Interviewer: Our target is a copper chaperone from Cyanophyceae, possibly just one domain of it: MTIELKVPSIACEACAKIITEAIKTHESDAKVKVDVENKTVSVETEASEESVRQIIQAVGHTVE

The starting binder is this nanobody: EVQLVESGGGLVQPGGSLRLSCAASGYTSSSGILGWYRQAPGKGREFVAAIITDTLTNYADSVKGRFTISRDNSKNTVYLQMNSLRAEDTAVYYCAAIDLSRDLKWYWGQGTQVTVSS

The two are predicted to dock like this:
């Protein structure tokens, strides 16, 4: 399933890398795409949206 | 049950250093993400730092280059080394954890006061 989230705190590719690696640390099969310009995160995973949202928040980003 | 206990806060002069500790019990670093948050008087709680793995960390822009998060898995403890402290770093610092393997619940310590004042 594909989860789409707005993450307005994304500012650069370093943010994208941190978010991607944090998600993959806990959901190793996850496919993560981050759009830095549009500040969106797309995750293809078996995990719930709430789990992905919590990971992103835990690394210091905001999710709408 | 997960418990987080902060220590190491205190009064320090501008430019000084402190090291905060967060001792965790009932929690393992492989099951979630640990971090530090702070709340200054009259402000909301803000993110300071998180450690995802020993080599993957993140910091708020306001503390980059001055603060370092680390952990000692043998002691189940997370540290925040704070250097070059400024008055605006004055806050209650909270250790926080999210347990991603069990209940997706946030766990918070009671906080430790850091005051930076001449």
């Amino acid at each position: 399933m594909t989860i789409e989230l707005k993450v307005p705190s994304i500012a650069c590719e370093a943010c994208a890398k941190i978010i991607t690696e944090a998600i993959k640390t806990h959901e190793s099969d996850a496919k993560v795409k981050v759009d830095v310009e549009n500040k969106t995160v797309s995750v293809e995973t078996e995990a719930s949206e709430e789990s992905v949202r919590q990971i992103i928040q835990a690394v210091g980003h905001t999710v709408e | 049950e997960v418990q987080l206990v902060e220590s190491g806060g205190g009064l320090v002069q501008p430019g000084g250093s402190l090291r905060l500790s967060c001792a965790a019990s009932g929690y393992t670093s492989s099951s979630g993400i640990l971090g530090w948050y702070r709340q200054a008087p009259g402000k909301g709680r803000e993110f300071v730092a998180a450690i995802i793995t020993d080599t993957l960390t993140n910091y708020a822009d306001s503390v980059k280059g001055r603060f370092t998060i680390s952990r000692d898995n043998s002691k189940n403890t997370v540290y925040l080394q704070m250097n070059s402290l400024r008055a605006e770093d004055t806050a209650v610092y909270y250790c926080a954890a999210i347990d991603l393997s069990r209940d997706l619940k946030w766990y918070w310590g009671q906080g430790t006061q850091v005051t930076v004042s001449s």

Numbering each chain sequentially, how does it sit?

Designer: Every structure and outcome here comes from computation, with no binding measured. The nanobody covers a mostly helical patch. Its Ile33, Phe47, Ala50 and Ile52 surround the target's Val59, while its Leu56 and Asn58 reach the target's Ile18. From CDR3, Ile98, Leu100, Leu104 and Trp106 meet the target's His26 and the helix from Ser51 to Ala58.

Interviewer: The first step puts proline in place of Leu56 and tyrosine in place of Thr57.

Designer: In CDR2, Leu56 rests against the target's Ile18 and Glu21, and Thr57 grazes Ile18. The pair ranks worse, with no reliable placement on the target. Proline may distort the loop, or tyrosine may crowd it.

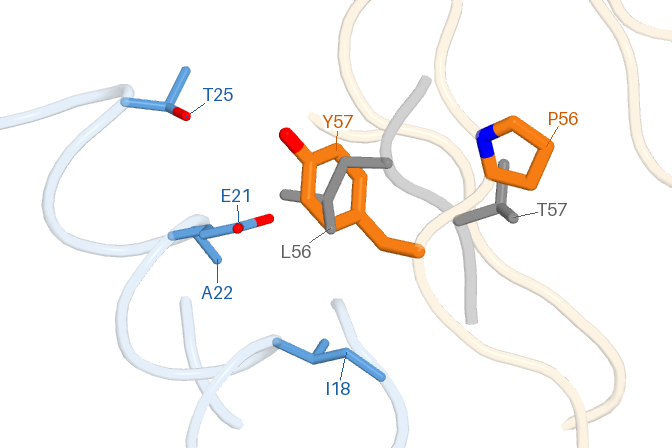
Proline in place of Leu56 and tyrosine in place of Thr57 near the target's Ile18 and Glu21, with old side chains gray, new ones orange and target residues blue. Here and below, any dashes link polar atoms that lie close in one sampled model; the discussion ignores those that don't recur across predictions.

Interviewer: What about valine in place of Ile98 and methionine in place of Leu100?

Designer: Ile98 touches the target's Gln54, and Leu100 its His26 and Ile55. Computed binding holds steady. Valine meets Ala58 instead, while methionine keeps leucine's partners, probably because it is similarly long and nonpolar.

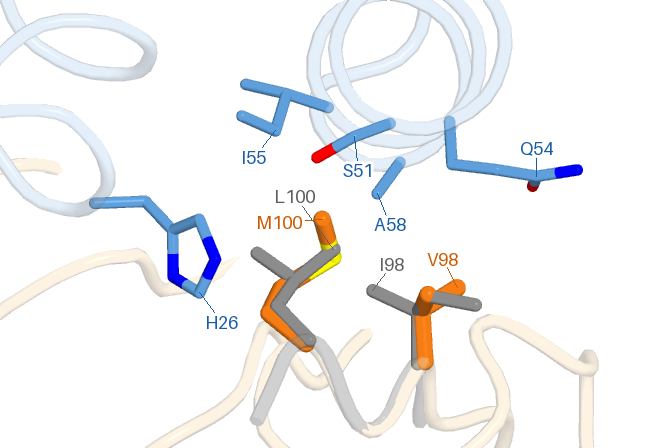
Valine in place of Ile98 and methionine in place of Leu100, by the target's His26, Gln54, Ile55 and Ala58.

Interviewer: In CDR1, asparagine in place of Ser30 and arginine in place of Gly32?

Designer: Neither original has a lasting contact with the target. The rank is about the same, and the new residues make none either, so the starting sequence remains the working design.

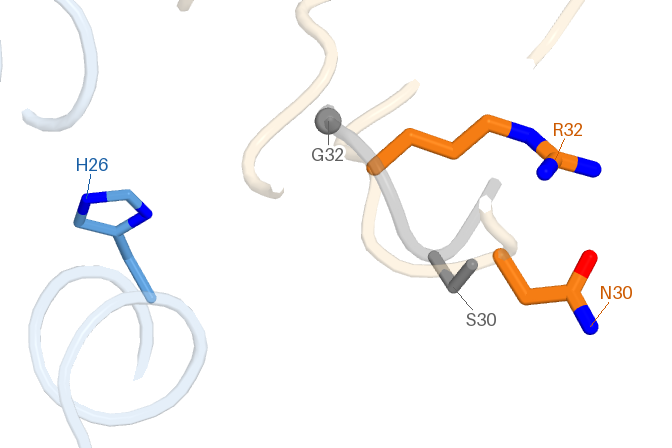
Asparagine in place of Ser30 and arginine in place of Gly32, with the target's His26.

Interviewer: Leucine in place of Ile52?

Designer: This CDR2 isoleucine lies against the target's Ala22 and Val59. The replacement is predicted to improve binding and joins the working design. Leucine leaves Val59 and spans Ile18, Glu21 and Ala22. Branching farther from the backbone, it seems to fit that helix better. The binder's Leu56 also gains the target's Lys17, and Leu100 its Thr25, while Ile98 shifts from Gln54 to Ala58.

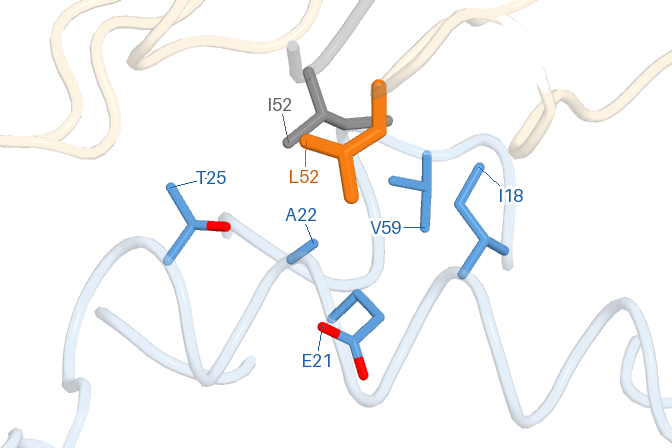
Leucine in place of Ile52, by the target's Ile18, Glu21, Ala22 and Val59.

Interviewer: Aspartate in place of Asn58, with histidine in place of Arg102?

Designer: Asn58 hydrogen-bonds to the backbone of the target's Val59, and Arg102 brushes its His26. Computed binding goes down. His102 still only brushes His26, while Asp58 touches Ile18 and bonds to His61 instead of Val59. Aspartate lacks asparagine's side-chain hydrogen-bond donor, which may explain the loss.

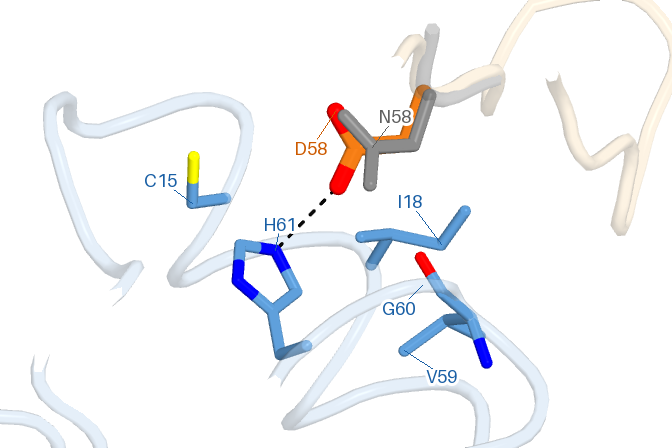
Aspartate in place of Asn58, near the target's Ile18, Val59 and His61.

Interviewer: Isoleucine in place of Leu52, and glutamine in place of Leu100?

Designer: Leu52 covers the target's Ile18, Glu21 and Ala22. Leu100 nestles against its Thr25, His26 and Ile55, with a backbone hydrogen bond to His26. This ranks lower. Isoleucine trades Ile18 for Val59, and glutamine keeps only the backbone bond. Undoing the earlier gain probably costs something, so glutamine's share is uncertain.

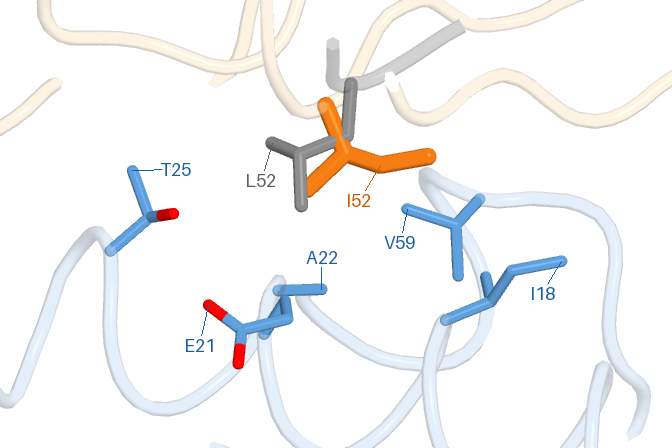
Isoleucine in place of Leu52, by the target's Ile18, Ala22 and Val59.

Interviewer: Aspartate in place of Asn58 again, now with lysine in place of Arg102?

Designer: The starting contacts are again Asn58's bond to the target's Val59 and Arg102's light touch on its His26. The pair is expected to hurt. Aspartate again switches to His61, and lysine stays marginal. Since lysine preserves the positive charge, suspicion falls on aspartate, though it is never tried alone.

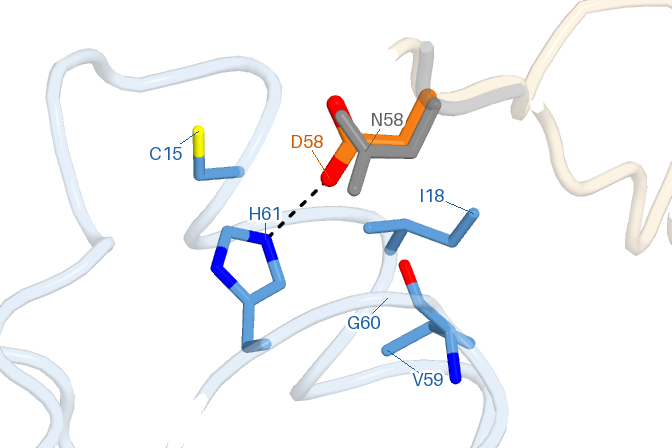
Aspartate in place of Asn58, beside the target's Val59, Gly60 and His61.

Interviewer: Asparagine in place of both Leu100 and Leu104?

Designer: Both leucines touch the target's His26 and Ile55, with Leu100 also on Thr25 and Leu104 on Ser51. The variant ranks worse. Asn100 retains only His26. Asn104 keeps Ile55 and hydrogen-bonds to His26 and the Ser51 backbone, but those bonds apparently cannot repay the lost nonpolar cover.

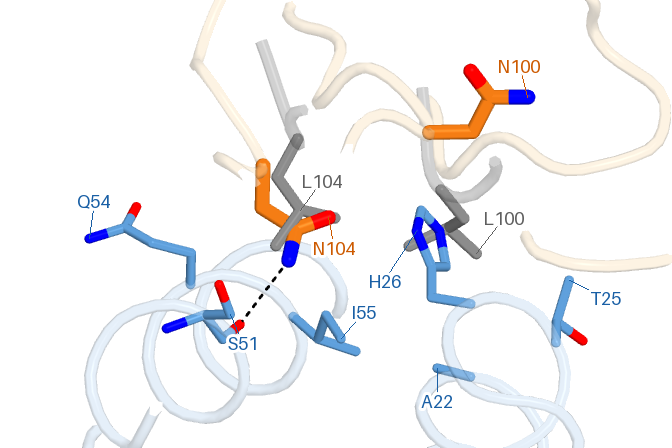
Asparagine in place of Leu100 and Leu104, around the target's His26, Ser51 and Ile55.

Interviewer: Valine in place of Ile33, and serine in place of Leu56?

Designer: Ile33, in CDR1, meets the target's Ala58 and Val59, and Leu56 lies along its Lys17, Ile18 and Glu21. Predicted binding is much the same, so the working design stands. Valine keeps Val59, serine keeps Ile18 and hydrogen-bonds to Glu21, and the binder's Thr55 bonds to Lys17. Polar contacts may compensate at this charged edge.

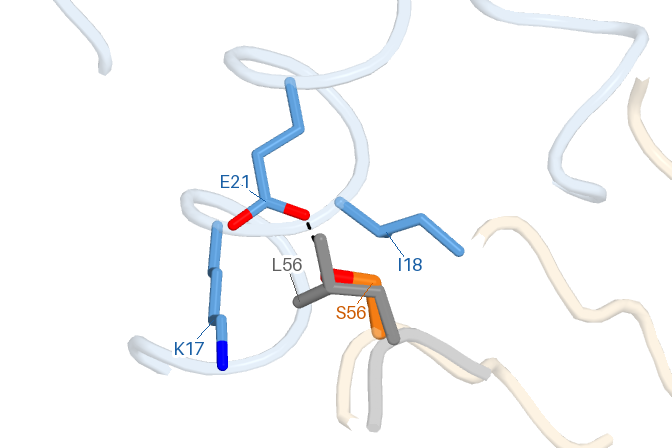
Serine in place of Leu56, by the target's Lys17, Ile18 and Glu21.

Interviewer: Tyrosine in place of Leu100, and glutamine in place of Leu104?

Designer: These are the leucines sharing the target's His26 and Ile55. Computed binding drops sharply, and no dependable pose emerges. The ring may be too bulky, the amide too polar, or both.

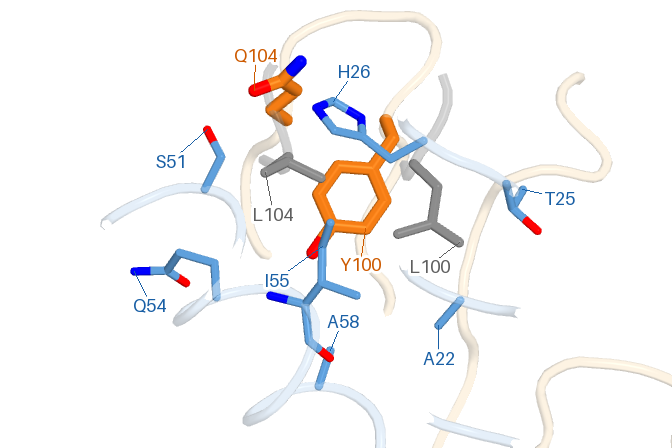
Tyrosine in place of Leu100 and glutamine in place of Leu104, overlaid on the earlier pose near the target's His26 and Ile55.

Interviewer: Alanine in place of Ile33, and aspartate in place of Leu52?

Designer: Ile33 covers the target's Ala58 and Val59, and Leu52 its Ile18, Glu21 and Ala22. This ranks far lower, with the binder's placement uncertain. Alanine plausibly leaves a gap, while aspartate would bring negative charge to a largely nonpolar spot beside Glu21.

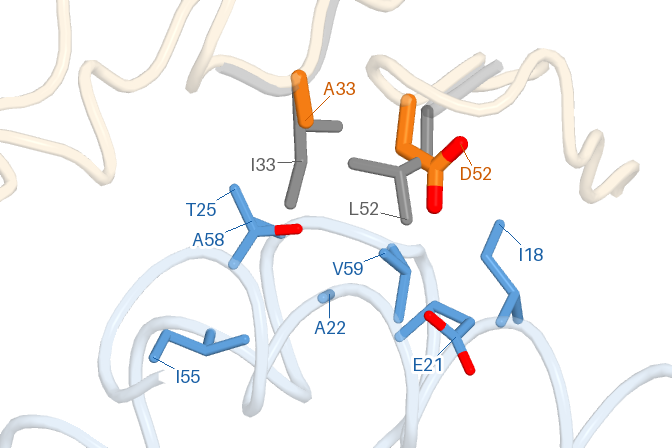
Alanine in place of Ile33 and aspartate in place of Leu52, overlaid on the earlier pose near the target's Glu21, Ala22 and Val59.

Interviewer: Leucine in place of Ile98, and serine in place of Trp106?

Designer: Both originals touch the target's Ala58, and Trp106 hydrogen-bonds to its Gln54. The pair is expected to help, and both enter the working design. Leu98 reaches Gln54, Ile55 and Ala58, serine only skims Gln54, and the backbone of the binder's Leu104 now bonds to Gln54. Removing the large ring may let the loop settle, but neither replacement can be credited separately.

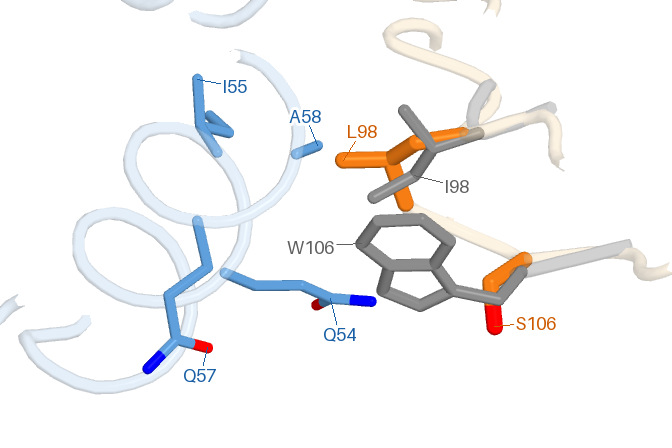
Leucine in place of Ile98 and serine in place of Trp106, along the target's Gln54, Ile55 and Ala58.

Interviewer: Alanine in place of Ser31?

Designer: That serine has no consistent partner on the target. The rank hardly moves. Alanine grazes the target's Thr25, presumably too lightly to matter.

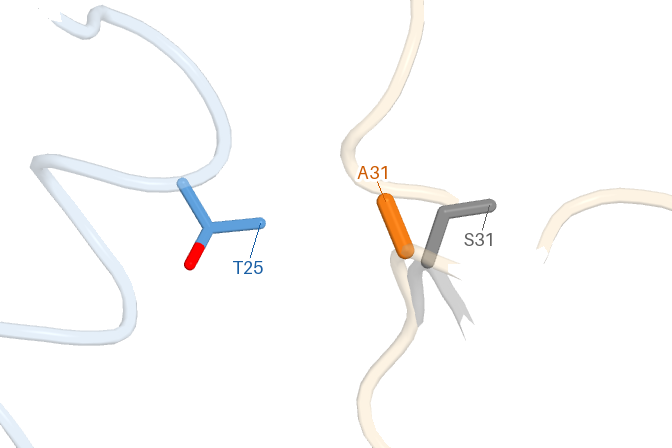
Alanine in place of Ser31, near the target's Thr25.

Interviewer: Serine in place of Gly32, and proline in place of Asp103?

Designer: Neither original engages the target. Computed binding goes up, and both are carried forward. The new residues stay out of contact, but the binder's Arg102 gains a salt bridge to the target's Glu27, Ile33 reaches its Ala22, and Leu104 leans on Gln54 instead of bonding to it. Replacing glycine and adding proline both restrict backbone motion, so steadier loops are a possible explanation.

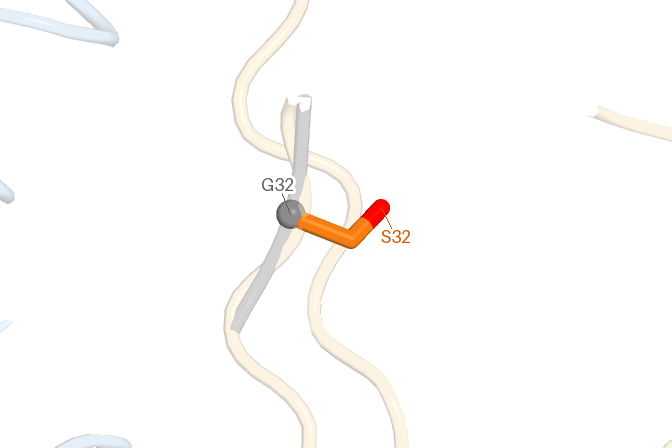
Serine in place of Gly32, with no target residue close enough to draw.

Interviewer: Threonine in place of Ser30, with alanine in place of Ser31?

Designer: Both serines lack regular target contacts. The variant ranks about level. Threonine adds none, alanine skims the target's Thr25, and the binder's Ile33 loses its contact with Ala22, apparently at little cost.

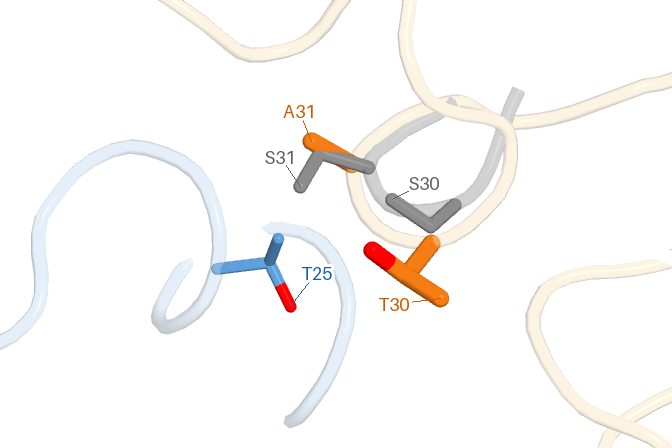
Threonine in place of Ser30 and alanine in place of Ser31, with the target's Thr25.

Interviewer: Methionine in place of Ile33, and valine in place of Leu100?

Designer: Ile33 sits among the target's Ala22, Ala58 and Val59, and Leu100 against its Thr25, His26 and Ile55. The pair is predicted to impair binding greatly. Methionine keeps Ala22 but leaves Ala58 and Val59 for Ile55, which the shorter valine no longer reaches. Both replacements are nonpolar, so shape seems to matter too.

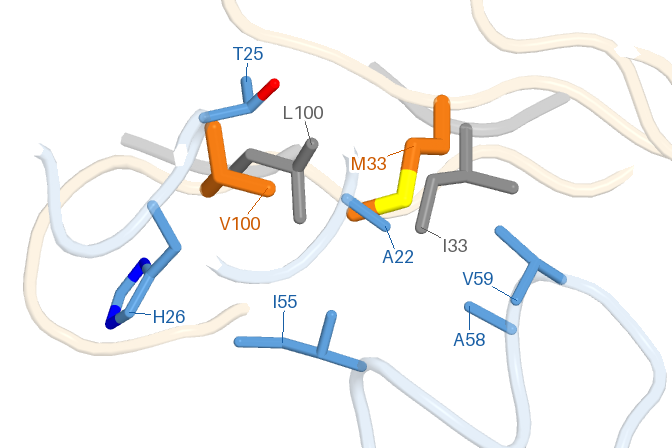
Methionine in place of Ile33 and valine in place of Leu100, around the target's Ala22, His26, Ile55 and Val59.

Interviewer: Alanine in place of Ser31, with glutamate in place of Thr55?

Designer: Neither Ser31 nor CDR2's Thr55 holds on to the target. Predicted binding is essentially unchanged. Alanine again brushes the target's Thr25, and glutamate finds no partner, probably remaining in solvent.

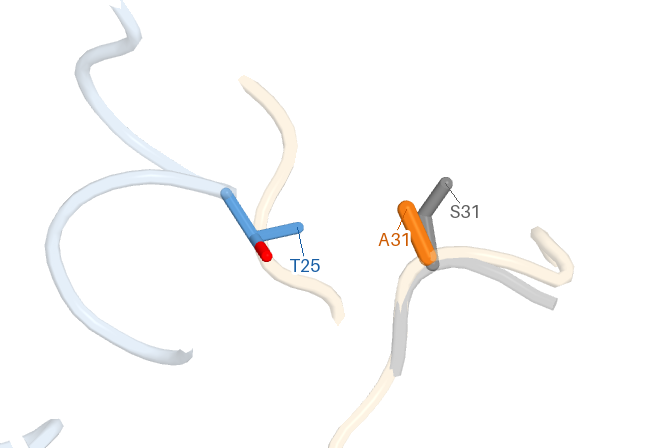
Alanine in place of Ser31, beside the target's Thr25.

Interviewer: Glycine in place of Arg102?

Designer: Arg102 has the salt bridge to the target's Glu27 and a hydrogen bond to its His26 backbone. The variant ranks about the same and is not kept. Glycine bonds to His26 through its own backbone, and the lost salt bridge evidently contributes little.

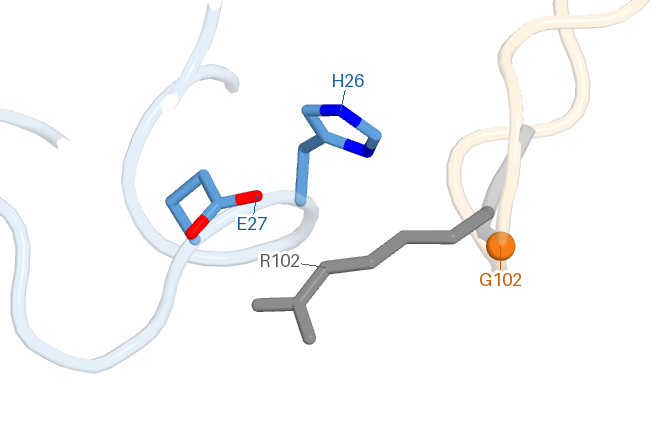
Glycine in place of Arg102, by the target's His26 and Glu27.

Interviewer: Which design comes out best?

Designer: The one with Ser32, Leu52, Leu98, Pro103 and Ser106. It ranks far higher than the start, with a confidently predicted interface: EVQLVESGGGLVQPGGSLRLSCAASGYTSSSSILGWYRQAPGKGREFVAAILTDTLTNYADSVKGRFTISRDNSKNTVYLQMNSLRAEDTAVYYCAALDLSRPLKSYWGQGTQVTVSS

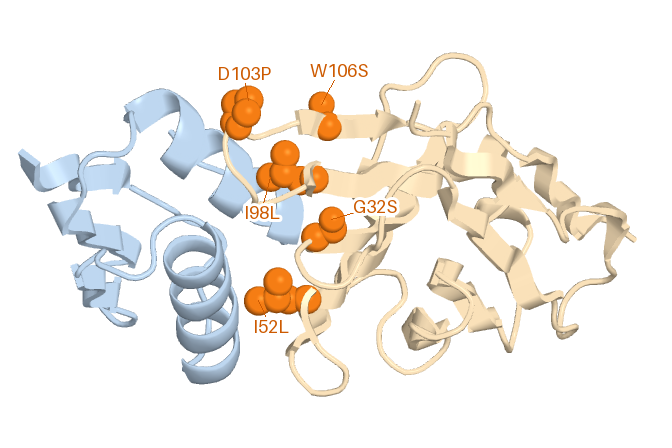
The whole final complex, with the target pale blue, the binder pale orange and side chains differing from the start as orange spheres.

Interviewer: So what does this target want from a binder?

Designer: The predictions favor well-fitted nonpolar side chains across its helices. The binder's Leu52 covers the target's Ile18 and Ala22, while Ile33, Phe47 and Ala50 enclose its Val59, whose backbone bonds to the binder's Asn58. Leucines at binder positions 98, 100 and 104 surround the target's Ile55, the latter two also meeting His26. Serine at 106 accompanies Leu98, and Ser32 with Pro103 seems to help indirectly.

There is apparent room for valine at 33, methionine at 100 and serine at 56, and for variety at 30, 31, 55 and 102. Though the evidence comes from paired replacements, the predictions argue against aspartate at 52 or 58, alanine or methionine at 33, proline at 56 with tyrosine at 57, polar residues at 100 and 104, and a shorter or much bulkier side chain at 100.